Designing a minibinder against a methyl-accepting transducer domain protein

Our target is a methyl-accepting transducer domain-containing protein from Eubacteriales, or possibly one domain of it.

Here is the target sequence: MSNHEFLNHVIQFAPMIATVALRDTAVAVTDLERYLHYTPGIKLNHKVKAGDLLKPGSLVDKAMKNGEKSTAVADASLFGVPYVGTAIPIFDPVSREVIGSLFIGESTENQELLKNMSKELSDHVSEISTFTKDISGKAEVLSEFSSKLSELTLQFNAKIAEINSVTGIIKTIANKSNMLGINAAIESARIGEMGRGFAVVAEEISKLAKQSADSVVSIASMAGEIMKDSDEIKTESGTMSQLSGEINGILGGLSQNVESIYGMVEELYSLSESM

We start from this 94-residue minibinder: SSRRDREDAIVFAEFKAFRRNGGPSYLSSLSPEDQRRFRRRMRRFGRRNGMSDEDVREALSGSPSSESYQQFLLLYIYAEDEFQRNHSNSDLII

Co-folded model of the target and the binder:
């Protein structure tokens, strides 16, 4: 059987390889010098024609010169589609000499898509993980702030107790001053005309004592309002502490989701490697 | 290819084997000398890519859900993809 006759049989089978392939597949058959047949894939097309010369150092050239299978991986830059090329030498069935080659290019577009999706998902999840840590740090600051507010309310309550003590003393002074004024006014009335100057002073003392008592009432009312405000701050501080705890709970759930998505990333990347 | 390219190719093959064969249990199944070589290559790879030796050690000994493992996996994915892109364009003629 002649070399050309055997190669012609291989050429007749070549389109069937592309037809039954599950991936986008291109097929070529060569003799020692030229391409004899080319079936492009749907997207994968090397733009080779029957009769074209082989290029020195090409995959088919290497396979024929070495007398063994040769493989190579291509990205999309050369022919617009990433693929794995496989070339095997074709031996004459009688002489056992190399008479040509068979080339199969198989698209890796789906594997590259999975790889790229894994990378993009990794970037997004890494960013979410960073946000989770930042929010956790802010929740810690919120909890610390809540504790400081609670401590401040204790200090306010202590100062209010001091104010109430001082106002109690001033109230006593005001009441005693009023009684002294009243007593002086009575005595001034008893001595008649000689006591008129004393009566003016006594009335002024009683007036000042009443003003002091009214001022104490006003201070006591303000201290009561500050105590109420302090209690509200304490309640709001407790709410802040509870919110910090709730944020940490949500972050725990989010961290579990991040871990799950990293598992999916590894699975997608492993699938891209095994396909 | 350069000496770095050869070292990177070994790192990619070894970490792939690590991931596919049970991670820390795979590493424990190697001889003590092979374990030391594996860890040394992974630490060197980590340093070139901004990851400390301690974080790499944690990545290799911890669960797949550990933060250090996730960081190492991300570095591996990017470096391996870039390596493949840089080495495919020079070799392909039908």
């Amino acid at each position: 059987m002649s070399n050309h006759e055997f190669l012609n049989h291989v050429i007749q089978f070549a389109p069937m390889i592309a037809t039954v392939a599950l991936r986008d597949t291109a097929v070529a058959v060569t003799d020692l010098e030229r391409y004899l047949h080319y079936t492009p894939g749907i997207k994968l097309n090397h733009k080779v024609k029957a009769g074209d010369l082989l290029k020195p150092g090409s995959l088919v050239d290497k396979a024929m010169k070495n007398g063994e299978k040769s493989t190579a991986v291509a990205d999309a830059s050369l022919f617009g589609v990433p693929y794995v090329g496989t070339a095997i030498p074709i031996f004459d069935p009688v002489s056992r000499e190399v008479i040509g080659s068979l080339f199969i290019g198989e698209s890796t577009e789906n594997q590259e898509l999975l790889k790229n999706m894994s990378k993009e998902l990794s970037d997004h999840v890494s960013e979410i993980s960073t946000f989770t840590k930042d929010i956790s740090g802010k929740a810690e600051v919120l909890s610390e702030f809540s504790s400081k507010l609670s401590e401040l309310t204790l200090q306010f309550n202590a100062k209010i107790a001091e104010i109430n003590s001082v106002t109690g003393i001033i109230k006593t002074i005001a009441n005693k001053s009023n009684m002294l004024g009243i007593n002086a006014a009575i005595e001034s009335a008893r001595i008649g005309e000689m006591g008129r100057g004393f009566a003016v002073v006594a009335e002024e003392i009683s007036k000042l004592a009443k003003q002091s008592a009214d001022s104490v009432v006003s201070i006591a009312s303000m201290a009561g309002e500050i105590m109420k405000d302090s209690d509200e701050i304490k309640t709001e501080s407790g709410t802040m502490s509870q919110l910090s705890g709730e944020i940490n709970g949500i972050l725990g759930g989010l961290s579990q989701n991040v871990e799950s998505i990293y598992g999916m990333v590894e699975e997608l990347y492993s699938l891209s490697e095994s396909m | 290819s350069s000496r770095r390219d050869r070292e990177d190719a070994i790192v990619f093959a070894e970490f792939k084997a690590f991931r596919r064969n049970g991670g820390p249990s795979y590493l424990s199944s190697l001889s003590p000398e092979d374990q030391r070589r594996f860890r040394r290559r992974m630490r060197r790879f980590g340093r070139r890519n901004g990851m400390s030796d301690e974080d790499v050690r944690e990545a290799l000994s911890g669960s797949p859900s550990s933060e250090s493992y996730q960081q190492f996996l991300l570095l591996y994915i990017y470096a391996e993809d870039e390596f493949q892109r840089n080495h495919s364009n020079s070799d392909l003629i039908i």

The site has two parts. A helical face, including the target's Lys115, Lys119, Glu266, Tyr269 and Glu273, meets the binder's first and fifth helices. A region of strands and loops, including the target's Tyr35, Leu59 and Phe103, receives the binder's C-terminal tail.

All the structures and outcomes we discuss come from computation, and none from measurement. Each candidate is built on the best design so far, which I call the baseline.

1. We set Lys16Tyr/Ile77Tyr against the baseline, and its predicted binding is inferior. In the baseline, the binder's Lys16 rests against the target's Glu273, and Ile77 lies against the target's Lys119 and Tyr269. The candidate cannot be placed reliably. Losing a positive charge or adding bulky rings could be responsible, but we cannot separate the changes.

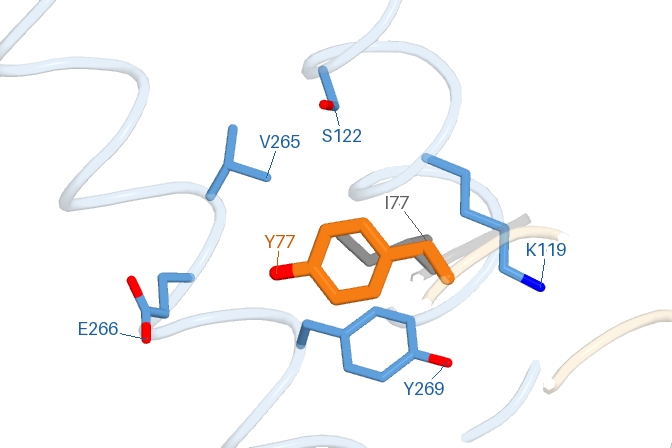
Ile77Tyr beside the target's Lys119, Val265 and Tyr269, with the old side chain gray, the new one orange and target residues blue. These views use one predicted model apiece and draw its polar contacts as dashes; the text goes by what most predictions agree on, which may be fewer bonds.

2. Arg19Ser/Leu74Phe/Leu92Lys seems unfavorable to predicted binding. The binder loses Arg19, which hydrogen-bonds to the target's Ser270 and forms a salt bridge with Glu273. Leu74 only grazes the target's Ser122 and Asp123, while Leu92 covers its Ala72, Val73 and Ala74. No dependable complex emerges, and any of the changes might be the cause.

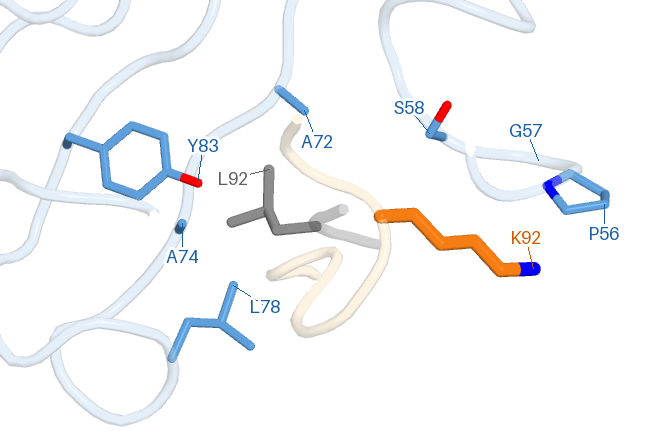
Leu92Lys near the target's Ser58, Ala72, Ala74 and Tyr83.

3. Leu73Lys shows reduced binding in the prediction. Leu73, on the binder's fifth helix, leans on the target's Glu266, so you might expect lysine to offer a salt bridge. Instead, the binding arrangement becomes uncertain. I infer that nonpolar contact matters more here than a complementary charge.

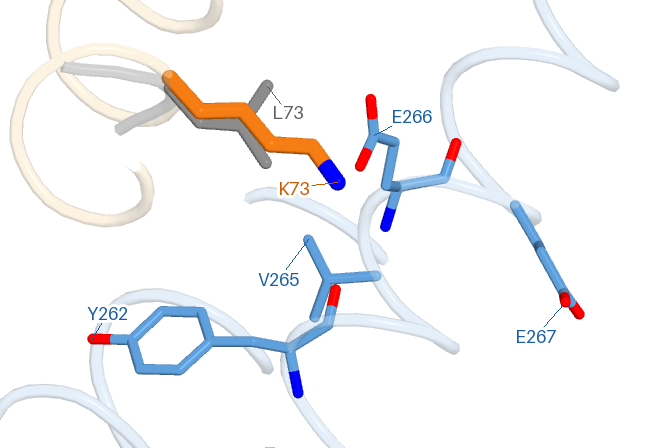
Leu73Lys, laid onto the baseline's pose, with the target's Tyr262, Val265 and Glu266.

4. With Ser65Arg/Ile93Pro, modelled binding moves upward, and this becomes our baseline. Arg65, in a binder loop, keeps serine's contact with the target's Glu259 and adds a salt bridge. In the tail, Ile93 touched the target's Lys55 and Ser58 and made a backbone hydrogen bond with Leu59, whereas Pro93 meets Phe79. The binder's Asn89 also gains hydrogen bonds to the backbone of the target's Val73 and Asp75. The tail appears to reseat, perhaps stiffened by proline, though either change could supply the gain.

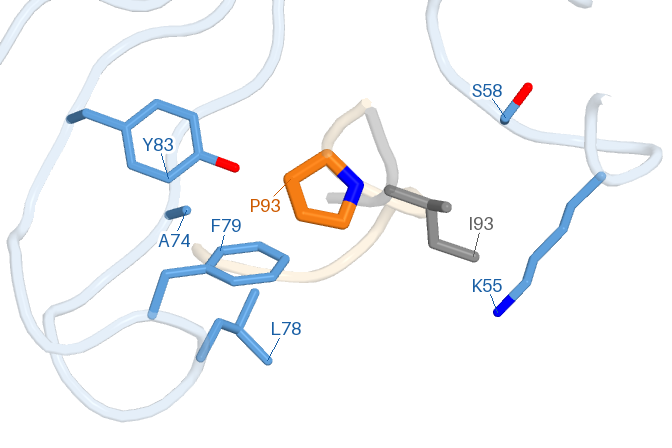
Ile93Pro among the target's Lys55, Ser58, Leu78 and Phe79.

5. Asp91Glu is indistinguishable from the baseline in predicted binding. Asp91, in the tail, forms a salt bridge with the target's Lys62, while the longer glutamate finds no lasting partner. That bridge apparently contributes little. We keep aspartate.

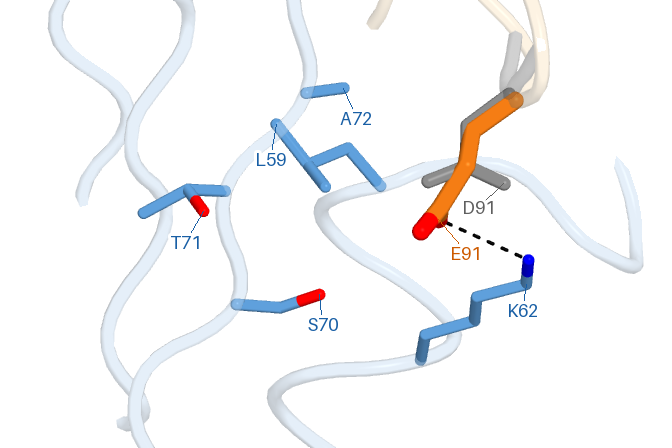
Asp91Glu near the target's Leu59, Lys62 and Ala72.

6. Ile77Gln appears strongly unfavorable to computed binding. Isoleucine lies against the target's Lys119 and Tyr269, and with glutamine the binder has no well-defined placement. A lysine's hydrocarbon stem and a tyrosine's ring make a greasy surface, which probably suits a polar amide poorly.

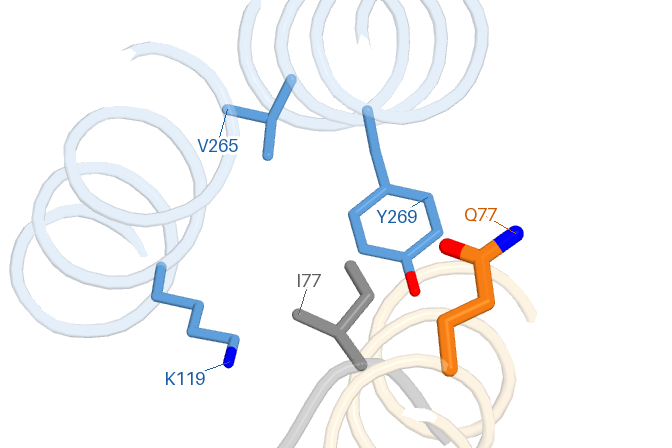
Ile77Gln with the target's Lys119, Val265 and Tyr269.

7. Gln70Phe/Ile77Met/Ser88Ala shows improved binding in the model, so we carry all three forward. Phe70 keeps glutamine's contact with the target's Tyr262 and extends to Gly263. Met77 retains the target's Lys119 and Tyr269 and reaches Ser118. Residue 88 only brushes the target either way. Broader nonpolar contact plausibly outweighs the loss of the binder's Tyr76 hydrogen bond to Glu273 and Asp81 salt bridge to Lys115, but no single change can take the credit.

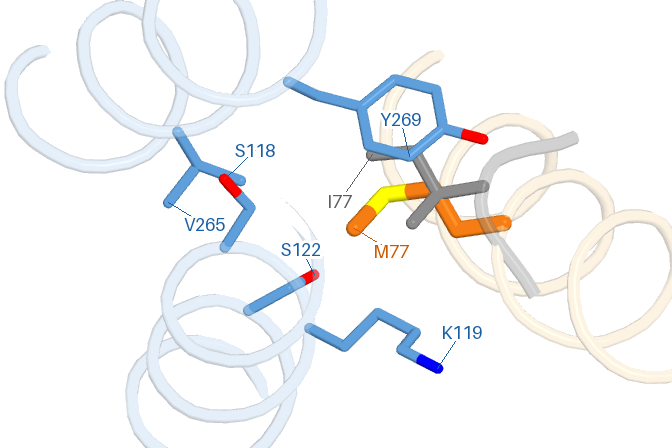
Ile77Met beside the target's Ser118, Lys119 and Tyr269.

8. After Leu73Phe, predicted binding rises, and we have a new baseline. The ring keeps leucine's contact with the target's Glu266 and also reaches Tyr269. Nearby, the binder's Tyr76 regains its hydrogen bond to Glu273, and Arg19 adds a salt bridge to Glu266. Together with the lysine result, this suggests that the position suits a broad hydrophobic side chain.

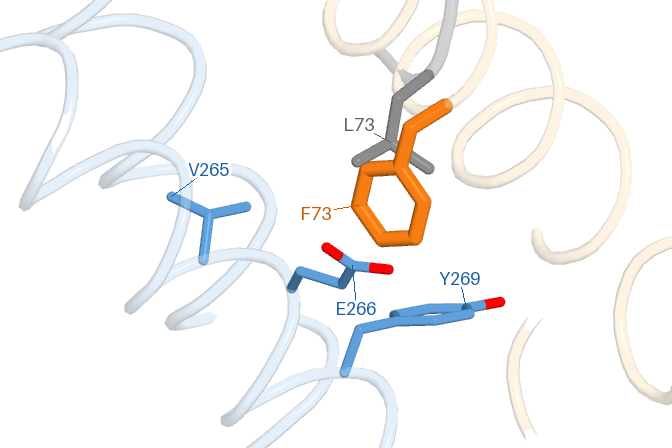
Leu73Phe with the target's Val265, Glu266 and Tyr269.

9. Set against the baseline, Arg19Ala/Glu67Pro is far inferior in predicted binding. Arg19 pairs with the target's Glu266 and Glu273 and hydrogen-bonds to Ser270, while alanine scarcely reaches Glu266. Pro67 gives up glutamate's salt bridge with the target's Lys133 and may also disturb the fifth helix. Charge pairing goes at both positions, so we cannot apportion the loss.

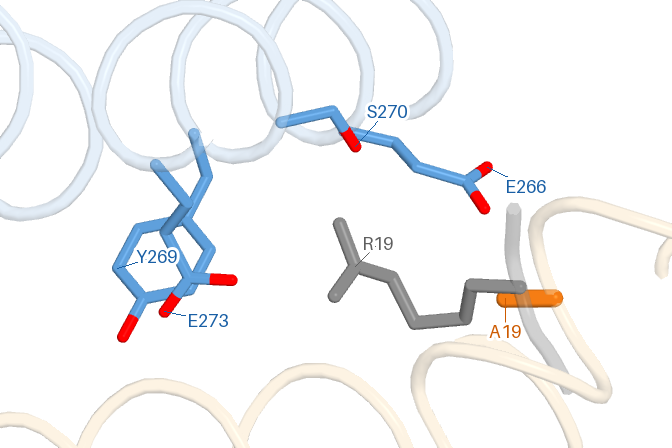
Arg19Ala facing the target's Glu266, Ser270 and Glu273.

10. Arg65Tyr looks unfavorable to modelled binding. In this baseline, arginine only skims the target's Glu259, and tyrosine does the same. Some contacts shift elsewhere, but they do not explain the result. A positive charge near this acidic surface may help even without a steady salt bridge. Arginine stays.

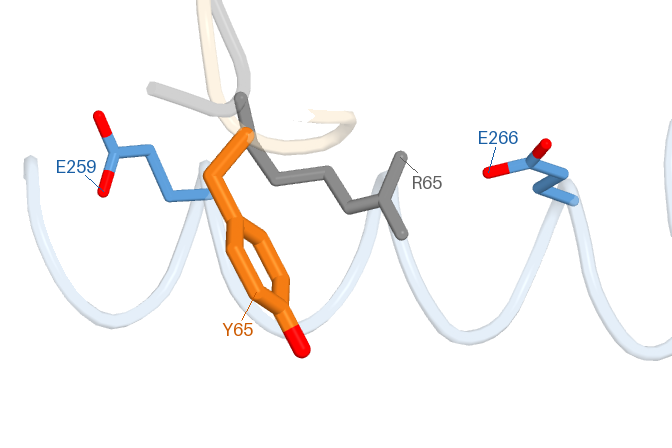
Arg65Tyr near the target's Glu259 and Glu266.

11. Phe73Ala/Asp91Tyr shows greatly reduced binding in the prediction, with no trustworthy docked arrangement. Alanine removes the ring that covers the target's Glu266 and Tyr269, and tyrosine removes the charge paired with Lys62. Since that salt bridge seemed dispensable earlier, I suspect the missing ring, although Tyr91 is not tested alone.

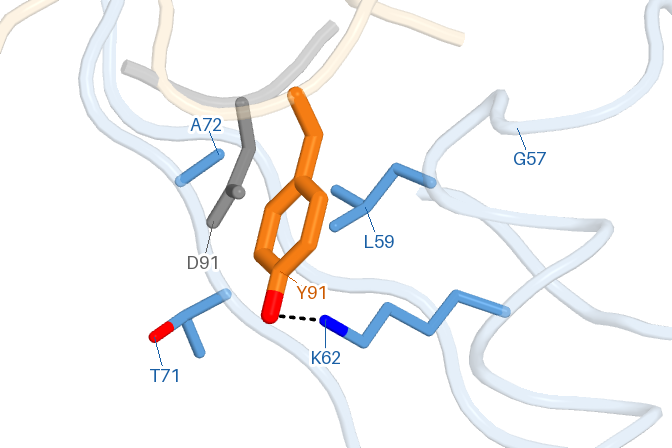
Asp91Tyr near the target's Leu59, Lys62 and Ala72.

12. With Tyr76Leu, computed binding moves downward. The binder's tyrosine rests on the target's Tyr269 and hydrogen-bonds to Glu273, and leucine sustains neither interaction. The binder's Glu80 also loses its hydrogen bond to Tyr269. This position seems to need tyrosine's reach and hydroxyl, beyond simple hydrophobicity.

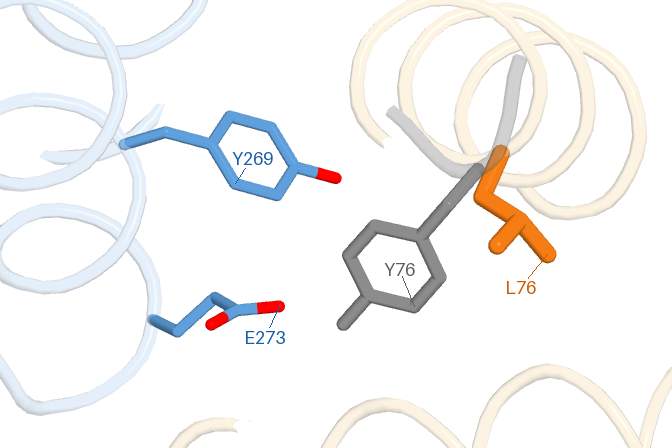
Tyr76Leu beside the target's Tyr269 and Glu273.

13. Asp91Trp/Leu92Glu/Ile94Ala proves inferior to the baseline in predicted binding. Trp91 trades a salt bridge for contact with the target's Leu59, Lys62 and Ala72, but its neighbors lose their grip. Leu92 lay against the target's Gly57 and Ser58, with a backbone hydrogen bond to Leu59. Ile94 nestled among the target's Tyr35, His46 and Phe103, with its backbone bonded to Tyr35 and Val60. Glu92 and Ala94 make only glancing contacts, so a loosened tail is the likely explanation.

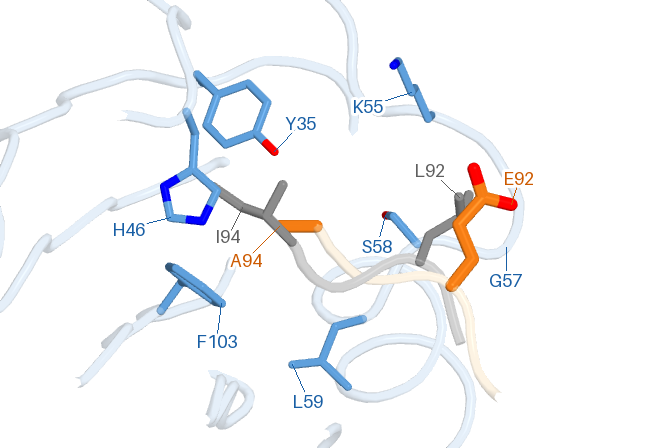
Ile94Ala and Leu92Glu with the target's Tyr35, His46, Ser58, Leu59 and Phe103.

14. Leu74Gln seems favorable to predicted binding, and it joins the baseline. Leucine hardly meets the target's Ser122 and Ser126, whereas glutamine hydrogen-bonds to both and to Asp123. An amide can donate and accept hydrogen bonds, which presumably suits this polar patch. The gain comes even though the binder's Arg19 loses its bridge to Glu266.

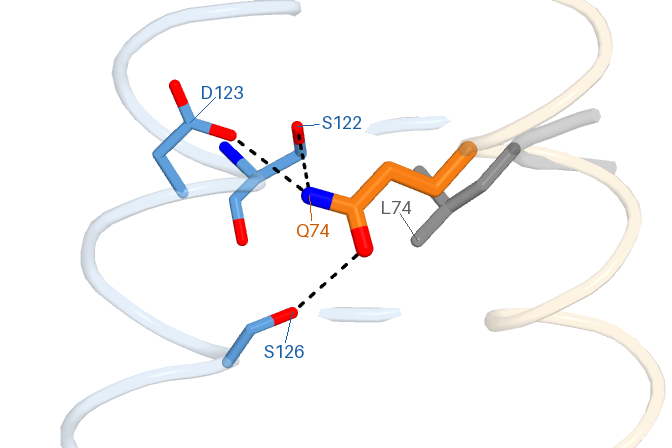
Leu74Gln with the target's Ser122, Asp123 and Ser126.

15. Lys16Phe/Arg19Tyr shows sharply reduced binding in the model. Both original residues, on the binder's first helix, meet the target's Glu273, and Arg19 also hydrogen-bonds to Ser270. With rings in their place, the complex can no longer be modelled with confidence. Stripping positive charge from beside an acidic surface is a plausible cause, though added bulk may contribute.

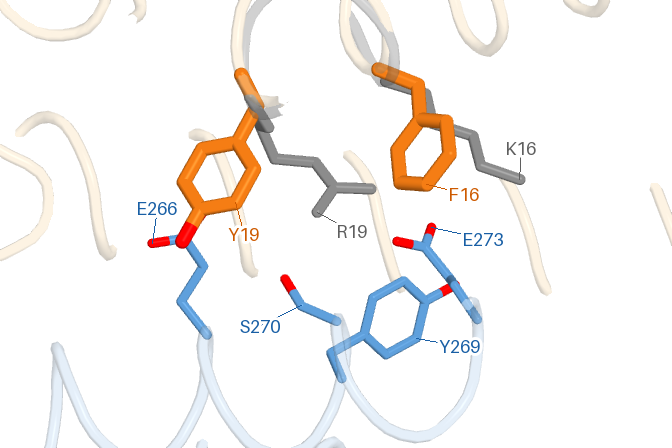
Arg19Tyr and Lys16Phe, laid onto the baseline's pose, with the target's Glu266, Ser270 and Glu273.

16. After Lys16Arg, predicted binding moves neither up nor down to any clear degree. Arginine turns lysine's contact with the target's Glu273 into a salt bridge. The binder's Arg19 already pairs with that glutamate, which may be why another partner adds little. We keep lysine.

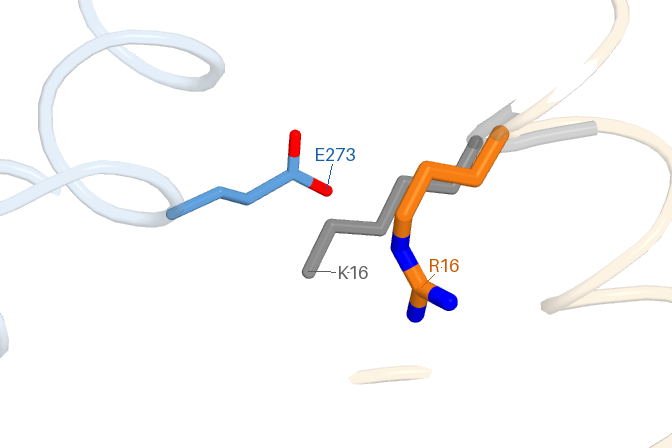
Lys16Arg beside the target's Glu273.

The best design overall is therefore candidate 14, which carries Ser65Arg/Gln70Phe/Leu73Phe/Leu74Gln/Ile77Met/Ser88Ala/Ile93Pro. Its interface is modelled with confidence, and its predicted binding is far better than that of our starting design.

Here is its sequence: SSRRDREDAIVFAEFKAFRRNGGPSYLSSLSPEDQRRFRRRMRRFGRRNGMSDEDVREALSGSPRSESYFQFFQLYMYAEDEFQRNHANSDLPI

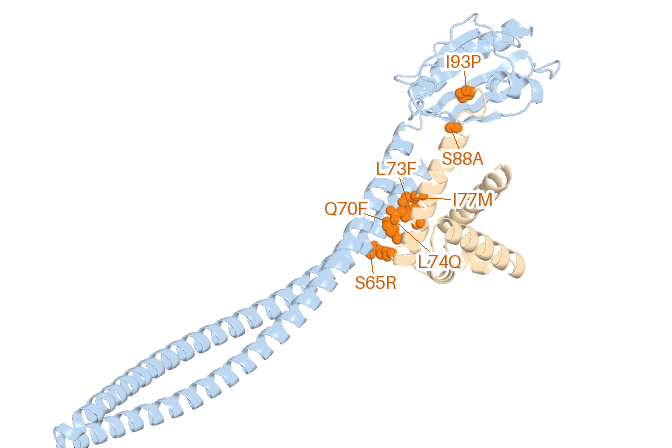
The whole final complex, with the target pale blue, the binder pale orange and the side chains that differ from the start as orange spheres.

So what does this target want? On the binder's fifth helix, the predictions favor a hydrophobic core over the target's Tyr262, Val265 and Tyr269: phenylalanine at 73, methionine or isoleucine at 77, and probably phenylalanine at 70, which arrived with other changes. Beside that core they favor hydrogen bonding, with Gln74 facing the target's Ser122, Asp123 and Ser126, and Tyr76 reaching its Glu273.

Around the edge, they favor positive residues at binder positions 19 and 65, near the target's Glu273 and Glu259, while lysine and arginine serve about equally at 16. In the tail, the favored designs keep Leu92, Pro93 and Ile94, with backbone hydrogen bonds to the target and Ile94 against its Tyr35, His46 and Phe103.

The predictions argue against lysine at 73, glutamine at 77, leucine at 76 and tyrosine at 65. Less certainly, because the changes came in groups, they argue against replacing Arg19, shrinking Phe73 or stripping the tail of its hydrophobic side chains.